The starting design was a nanobody set against an EthD domain-containing protein from Dyadobacter.

Target sequence: MFKITVIYPRTAEDDFNIGYYIDSHTPMIKELLGPYGLVKVDVEVGIAGAAPGSEPPYELICGIYFNDLVSLQTGMDAQGPTLIADVPNFTSVIPTMQISRVE

Starting nanobody: DVQLVESGGGLVQAGGSLRLSCAASGFTFSKSPLYWGRQAPGKGREWVSGIYADGGSTAYASSVKGRFTISRDNAKNTLYLQMNNLKPEDTALYYCAKYEFKPGFRFYWGQGTQVTVSS

A model of the two together, with the target as the first chain:
């Protein structure tokens, strides 16, 4: 199992549109990557940091899962640019992204 | 090699307009989504706008929606940003960008064009 983690850091200047992410961007991920062997998409909305009363360091964390690395690479090569083009609709933040093997 | 060269920046009064251009080469322009980003002094880079390869679908940061218009001319391999009703907070280095997945995650950036909005 392989995963792309997409992390949107919280900033004072940004107004992250969580509603758009859930209602529009997440369905777009599923539609565009589904033909490439997408397994699932996890959406994590930040609610708190580790320190008491602290704000979350990340507004939203998305996990995008594939069974094998080749499927992940093929899907992201084909559809990744289009998915990134949608990001301004919900945030001005440039996401941090990582590919991981899920043990 | 991917090359992105921005132009059209300058000094403008608040409420004014500018049109930015980005000349692109080294890839199939008509098949590539493209982006405008900006970086204000002492701040990180942020997205401004994105445009899909077909030119029909666009995206805008909430801070610029209704004031900025992204467009592309696939015959000239050129990306545009029309900026209207400029505000002092729009002062930044503006750059065009291209995203590629291989190898790994890669953004190609231009060197940028400075936009300075005086109050």
């Amino acid at each position: 199992m392989f995963k792309i983690t997409v992390i949107y850091p919280r900033t004072a200047e940004d107004d992250f549109n969580i509603g758009y992410y859930i209602d529009s961007h997440t369905p777009m991920i599923k539609e565009l990557l589904g033909p490439y062997g997408l397994v699932k998409v996890d959406v994590e909305v930040g609610i708190a940091g580790a320190a008491p009363g602290s704000e979350p360091p990340y507004e939203l964390i998305c996990g995008i899962y594939f069974n094998d690395l080749v499927s992940l690479q093929t899907g992201m090569d084909a559809q990744g640019p289009t998915l990134i083009a949608d990001v301004p609709n919900f945030t001005s933040v440039i996401p941090t992204m990582q590919i991981s093997r899920v043990e | 090699d991917v090359q992105l060269v921005e132009s059209g920046g300058g000094l403008v009064q608040a409420g004014g307009s500018l049109r930015l251009s980005c000349a692109a080469s080294g890839f199939t322009f008509s098949k590539s989504p493209l982006y405008w980003g900006r970086q204000a002094p002492g701040k990180g880079r942020e997205w401004v706008s994105g445009i899909y390869a077909d030119g029909g679908s666009t995206a805008y940061a909430s801070s610029v929606k209704g004031r900025f218009t992204i467009s592309r001319d696939n015959a000239k391999n050129t990306l545009y940003l029309q900026m209207n009703n400029l505000k002092p907070e729009d002062t930044a280095l503006y750059y065009c960008a291209k995203y590629e997945f291989k190898p790994g995650f890669r953004f190609y950036w231009g060197q940028g064009t400075q936009v300075t909005v005086s109050s």

Residues are numbered sequentially along each chain, without an antibody scheme. CDR1 and CDR2 lay mainly along the target's helical stretch from Pro81 to Asn89, while CDR3 spanned helix and strand residues. The framework met the target loop carrying Ser92 and Ile94. All structures and effects on binding described here came from computation, and none was measured.

## Design 1: position 52

The nanobody received lysine in place of Tyr52, a CDR2 residue that rested against target Met28 and Ala85. Predicted binding was weaker, and the starting design remained the parent, the basis for further replacements. No reliable pose emerged, but a flexible, charged side chain probably suited these nonpolar partners less well than a ring.

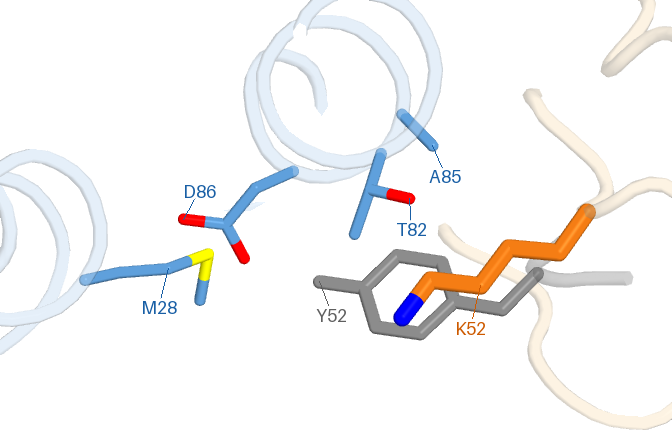
Lysine (orange) in place of Tyr52 (gray), with target Met28, Thr82, Ala85 and Asp86 in blue. Each close-up shows one of several predicted models, with close polar atoms joined by dashes; the description keeps to bonds found in a majority of the models.

## Design 2: positions 35 and 58

This design combined isoleucine in place of Tyr35 with histidine in place of Thr58. The CDR1 tyrosine had hydrogen-bonded to the target backbone at Pro81 and touched Ile84 and Ala85; the CDR2 threonine only grazed target Asn89.

Predicted binding was stronger, and both replacements entered the parent. Ile35 lost the hydrogen bond but kept the nonpolar contacts, His58 remained peripheral, and binder Pro33 gained contact with target Thr82. A smaller hydrophobic residue may have let CDR1 settle closer, although neither replacement was tested alone.

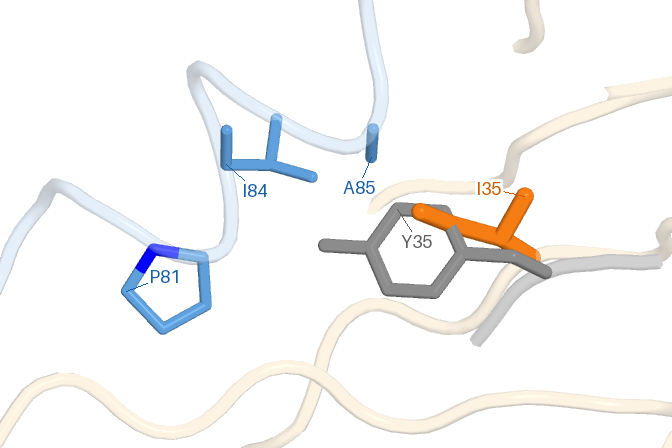
Isoleucine in place of Tyr35, beside target Pro81, Ile84 and Ala85.

## Design 3: positions 34 and 103

Lysine in place of Leu34 in CDR1 came with alanine in place of Pro103 in CDR3. The old residues had merely brushed target Ala85 and Gln73, respectively. Predicted binding was far weaker, and the complex could not be modelled with confidence. Such marginal contacts do not explain the loss; the new charge may have disturbed the nanobody's own packing.

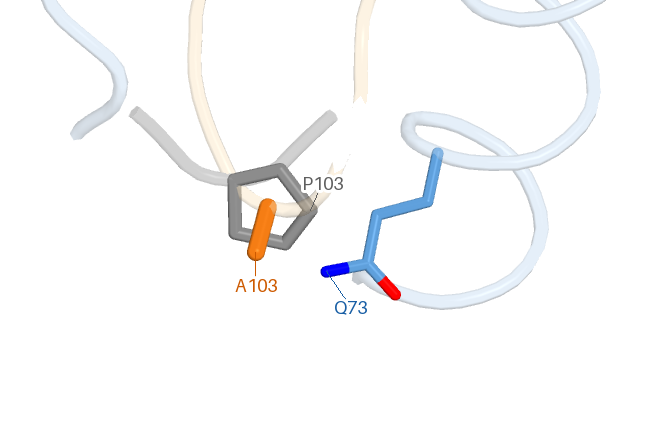
Alanine in place of Pro103, near target Gln73.

## Design 4: positions 34 and 52

Next came histidine in place of Leu34 and leucine in place of Tyr52. Leu34 scarcely reached target Ala85, whereas the tyrosine covered target Met28, Thr82 and Ala85. The pair weakened predicted binding and gave no dependable pose. Losing the ring may have mattered, as in design 1, but the histidine could also have contributed.

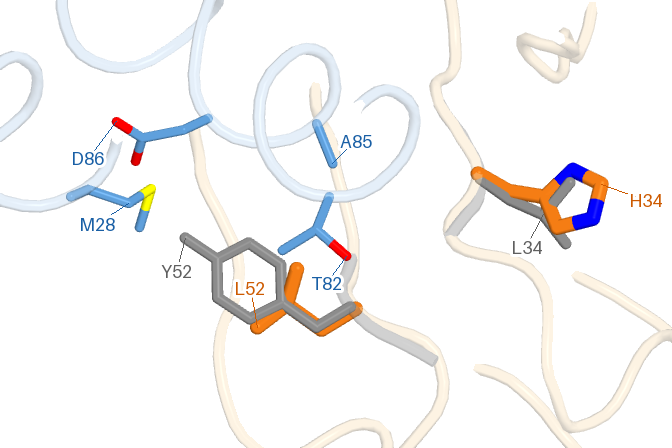
Leucine in place of Tyr52 and histidine in place of Leu34, with target Met28, Thr82, Ala85 and Asp86.

## Design 5: position 99

CDR3 received phenylalanine in place of Tyr99, which lay against target Gly80, Pro81, Ile84 and Met97. Predicted binding became stronger, making this the new parent. Phe99 kept those partners except Met97, which binder Phe107 now touched. This largely nonpolar patch probably favored a ring without a hydroxyl, a group that is costly to bury unpaired.

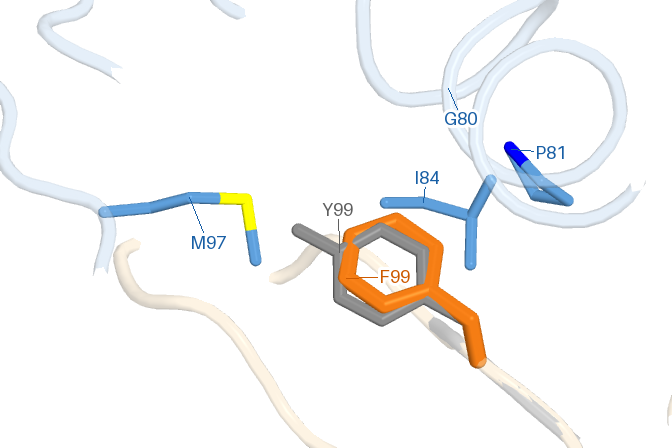
Phenylalanine in place of Tyr99, among target Gly80, Pro81, Ile84 and Met97.

## Design 6: position 101

Glutamine was put in place of Phe101, whose CDR3 ring bridged the target's helical Leu72, Gln73, Met76 and Asp77 and its strand residue Ile99. The result was far weaker predicted binding. The nanobody's placement became uncertain, but a polar amide presumably could not replace so broad a hydrophobic contact.

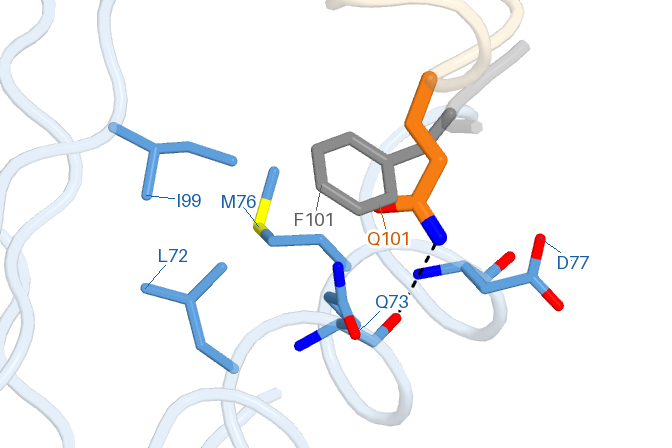
Glutamine in place of Phe101, with target Leu72, Gln73, Met76, Asp77 and Ile99.

## Design 7: positions 52 and 58

Proline in place of Tyr52 was paired with threonine in place of His58, a return to the original residue. The tyrosine had contacted target Met28, Thr82 and Ala85, while the histidine skimmed target Asn89. Predicted binding was much weaker, with no trustworthy pose. Proline both removed the aromatic ring and constrained the CDR2 backbone, making it a plausible cause, though its effect was not isolated.

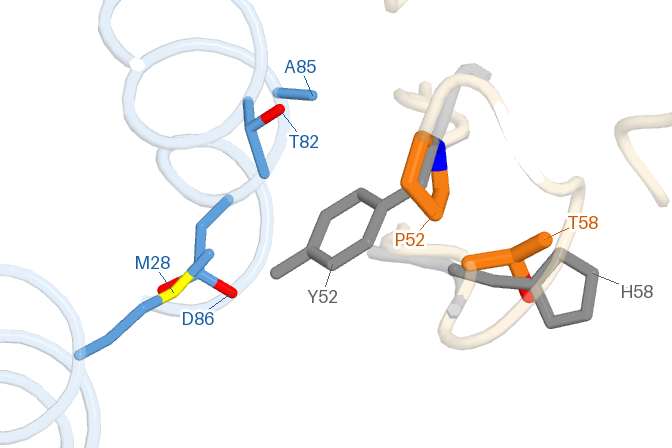
Proline in place of Tyr52 and threonine in place of His58, with target Met28, Thr82, Ala85 and Asp86.

## Design 8: position 59

Tryptophan stood in place of Ala59, a CDR2 residue tucked against target Asp86, Pro88 and Asn89. Binding was predicted to be far weaker. No convincing arrangement was found, and the bulky indole may simply have exceeded the space available.

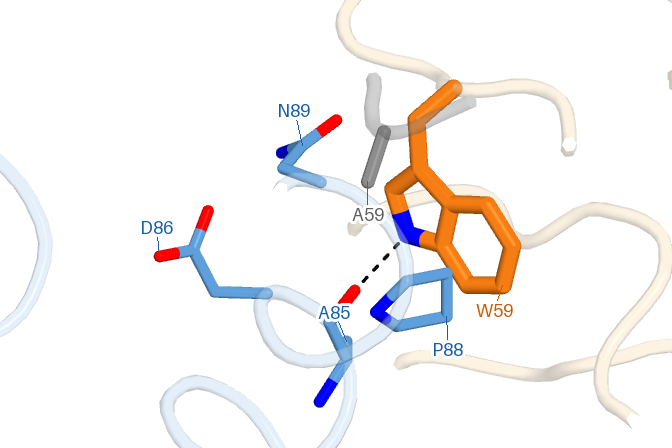
Tryptophan in place of Ala59, beside target Ala85, Asp86, Pro88 and Asn89.

## Design 9: positions 99 and 103

The replacements were tryptophan in place of Phe99, which touched target Gly80, Pro81 and Ile84, and asparagine in place of Pro103, which had no persistent partner. Together they gave weaker predicted binding. Trp99 kept the old contacts and added target Met76 and Met97, while Asn103 made no lasting contact. The wider reach does not explain the loss, which might reflect crowding by the indole or an altered loop.

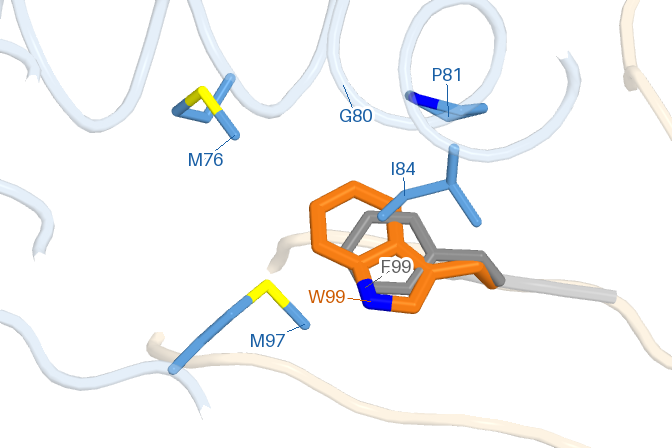
Tryptophan in place of Phe99, among target Met76, Gly80, Pro81, Ile84 and Met97.

## Design 10: position 105

This design carried leucine in place of Phe105, a CDR3 residue lying across target strand residues Ile4, Met97, Gln98 and Ile99. Predicted binding weakened. Leu105 kept all but Gln98, and binder Phe99 regained target Met97. A flat ring apparently covered these strands better than a smaller, branched side chain.

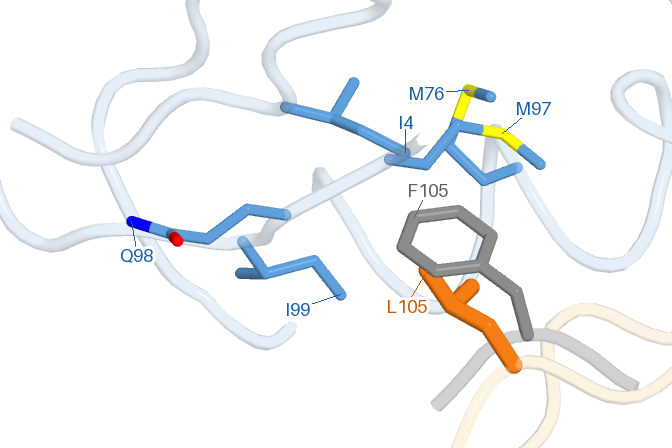
Leucine in place of Phe105, with target Ile4, Met76, Met97, Gln98 and Ile99.

## Design 11: positions 101 and 105

Isoleucine in place of Phe101 accompanied glycine in place of Phe105. The rings had covered the target helix around Met76 and the neighboring strands, both touching target Ile99. Predicted binding was far weaker, and the pose was unresolved. Removing both probably stripped away much of CDR3's hydrophobic contact surface.

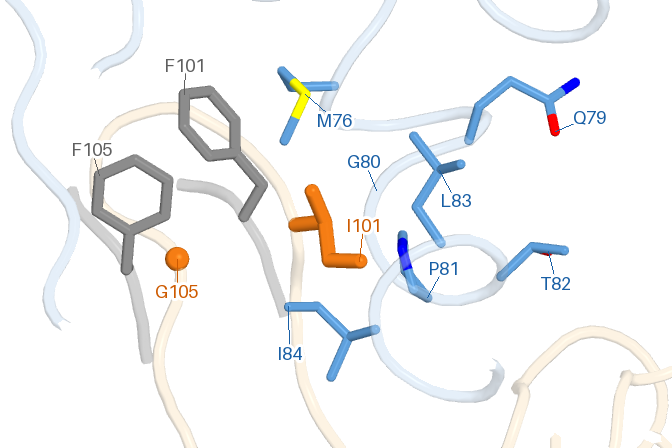
Isoleucine in place of Phe101 and glycine in place of Phe105, superimposed on the parent's pose, with target Met76 and Gln79 through Ile84.

## Design 12: position 59

Lysine was tried in place of Ala59, the small neighbor of target Asp86, Pro88 and Asn89. Predicted binding was weaker than the parent's. Lys59 touched only Asn89, forming a backbone hydrogen bond to it, while binder Tyr60 lost its own bond to that target residue. Taken with the tryptophan result, this suggested little room for a large side chain.

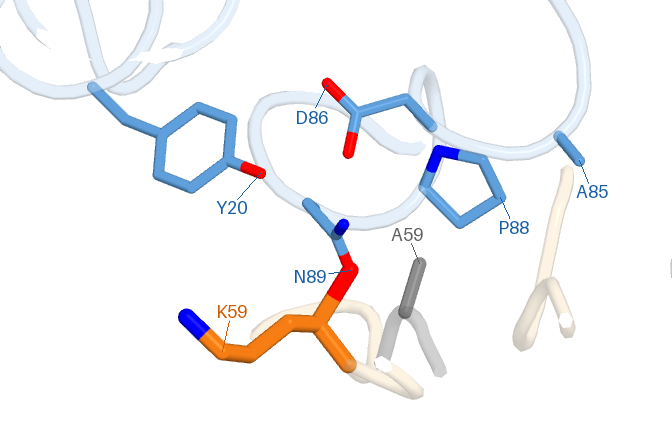
Lysine in place of Ala59, with target Tyr20, Ala85, Asp86, Pro88 and Asn89.

## Design 13: position 105

Tryptophan in place of Phe105 enlarged the ring facing target Ile4, Met97, Gln98 and Ile99. Weaker predicted binding followed. Trp105 retained every partner, but target Met97 lost contact with binder Phe107 and gained it with binder Phe99. Since leucine also fared worse, phenylalanine seemed the closest match in size and shape.

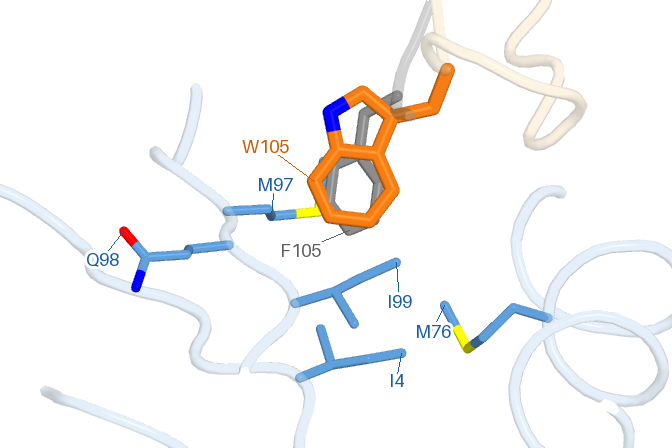
Tryptophan in place of Phe105, with target Ile4, Met76, Met97, Gln98 and Ile99.

## Design 14: position 33

CDR1 received valine in place of Pro33, which sat against target Pro81 and Thr82. This made predicted binding much weaker. Val33 still touched Pro81 but exchanged Thr82 for target Ala85. That modest shift hardly explains so large a loss; proline's rigidity may have held CDR1 in a favorable shape.

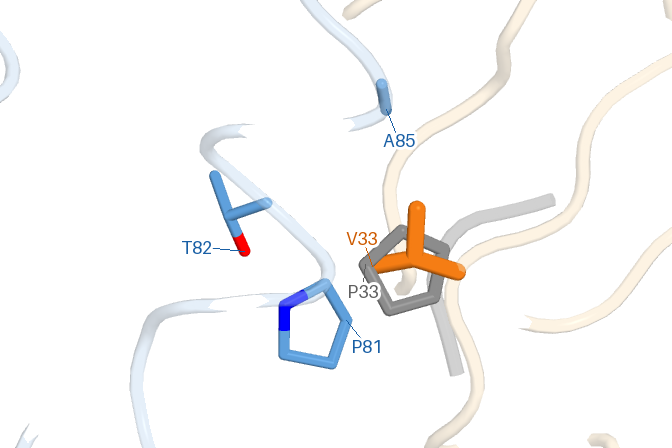
Valine in place of Pro33, beside target Pro81, Thr82 and Ala85.

## Design 15: position 103

Glycine was put in place of Pro103, which made no sustained contact with the target. Predicted binding was stronger, and the replacement joined the parent. Gly103 only grazed target Gln73, so direct contact explained little. Greater backbone freedom may have helped binder Phe101 and Phe105 settle. Alanine and asparagine, tried here only alongside other replacements, offered no clean comparison.

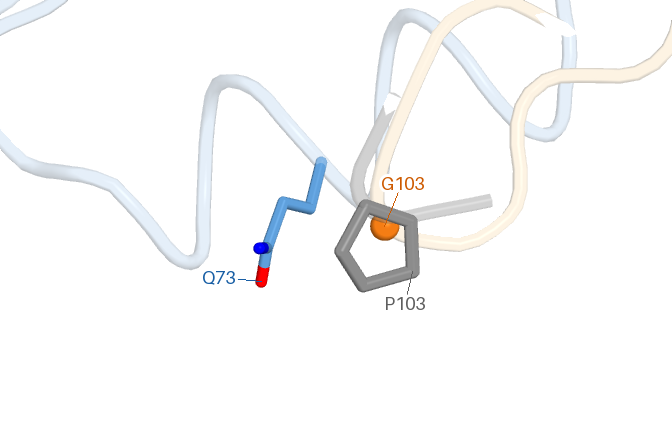
Glycine in place of Pro103, near target Gln73.

## Design 16: position 107

Tyrosine in place of Phe107 added a hydroxyl to a CDR3 ring touching target Ile84 and Met97. Predicted binding was essentially unchanged, and the parent was retained. Tyr107 kept Met97 but lost Ile84, while binder Glu46 gained a hydrogen bond to target Ser92. The changes may have offset each other.

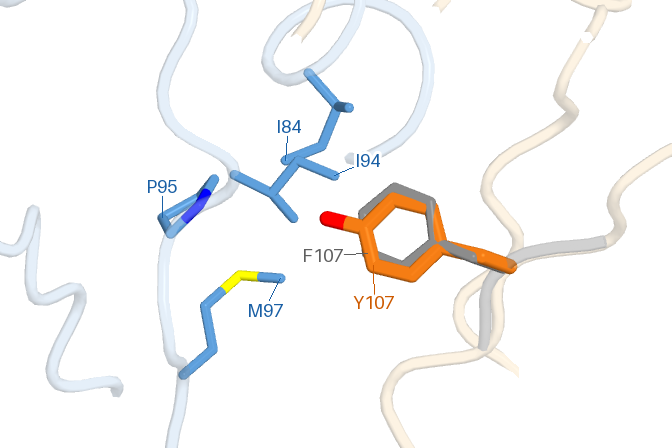
Tyrosine in place of Phe107, with target Ile84, Ile94, Pro95 and Met97.

## The final design

Design 15 was the best overall, carrying isoleucine in place of Tyr35, histidine in place of Thr58, phenylalanine in place of Tyr99 and glycine in place of Pro103. Its predicted binding was far stronger than the starting design's, and its interface was modelled with moderate confidence.

Final nanobody: DVQLVESGGGLVQAGGSLRLSCAASGFTFSKSPLIWGRQAPGKGREWVSGIYADGGSHAYASSVKGRFTISRDNAKNTLYLQMNNLKPEDTALYYCAKFEFKGGFRFYWGQGTQVTVSS

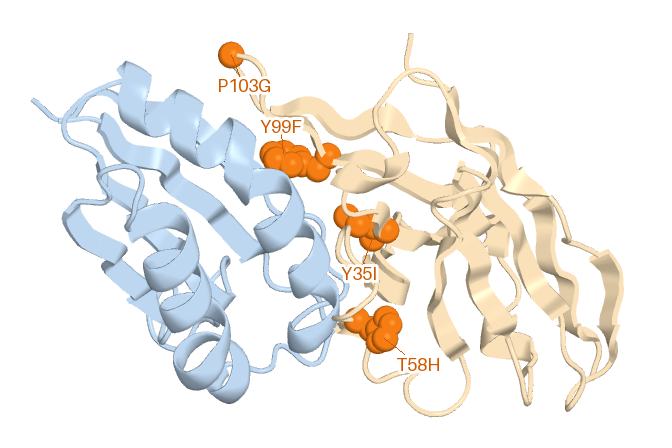
The final complex, with the target pale blue, the nanobody pale orange and the replaced side chains as orange spheres.

The predictions favored a largely hydrophobic binder face. Phenylalanines at binder positions 99, 101 and 105 covered the target's helical and strand surfaces, while position 107 accepted either phenylalanine or tyrosine. Along target Pro81 to Asn89, the preferred binder residues were rigid Pro33, aromatic Tyr52 and small Ala59, with Ile35 and His58 favored as a pair. Flexible glycine suited position 103. Framework contacts went untested, including binder Trp47 on the target's Ser92 loop and a salt bridge from binder Lys43 to target Glu13 in the final model.

The predictions argued against bulk at position 59, a polar replacement at 101, a smaller or larger side chain at 105, and the loss of Pro33 or Tyr52. Touching more of the target did not by itself bring stronger predicted binding.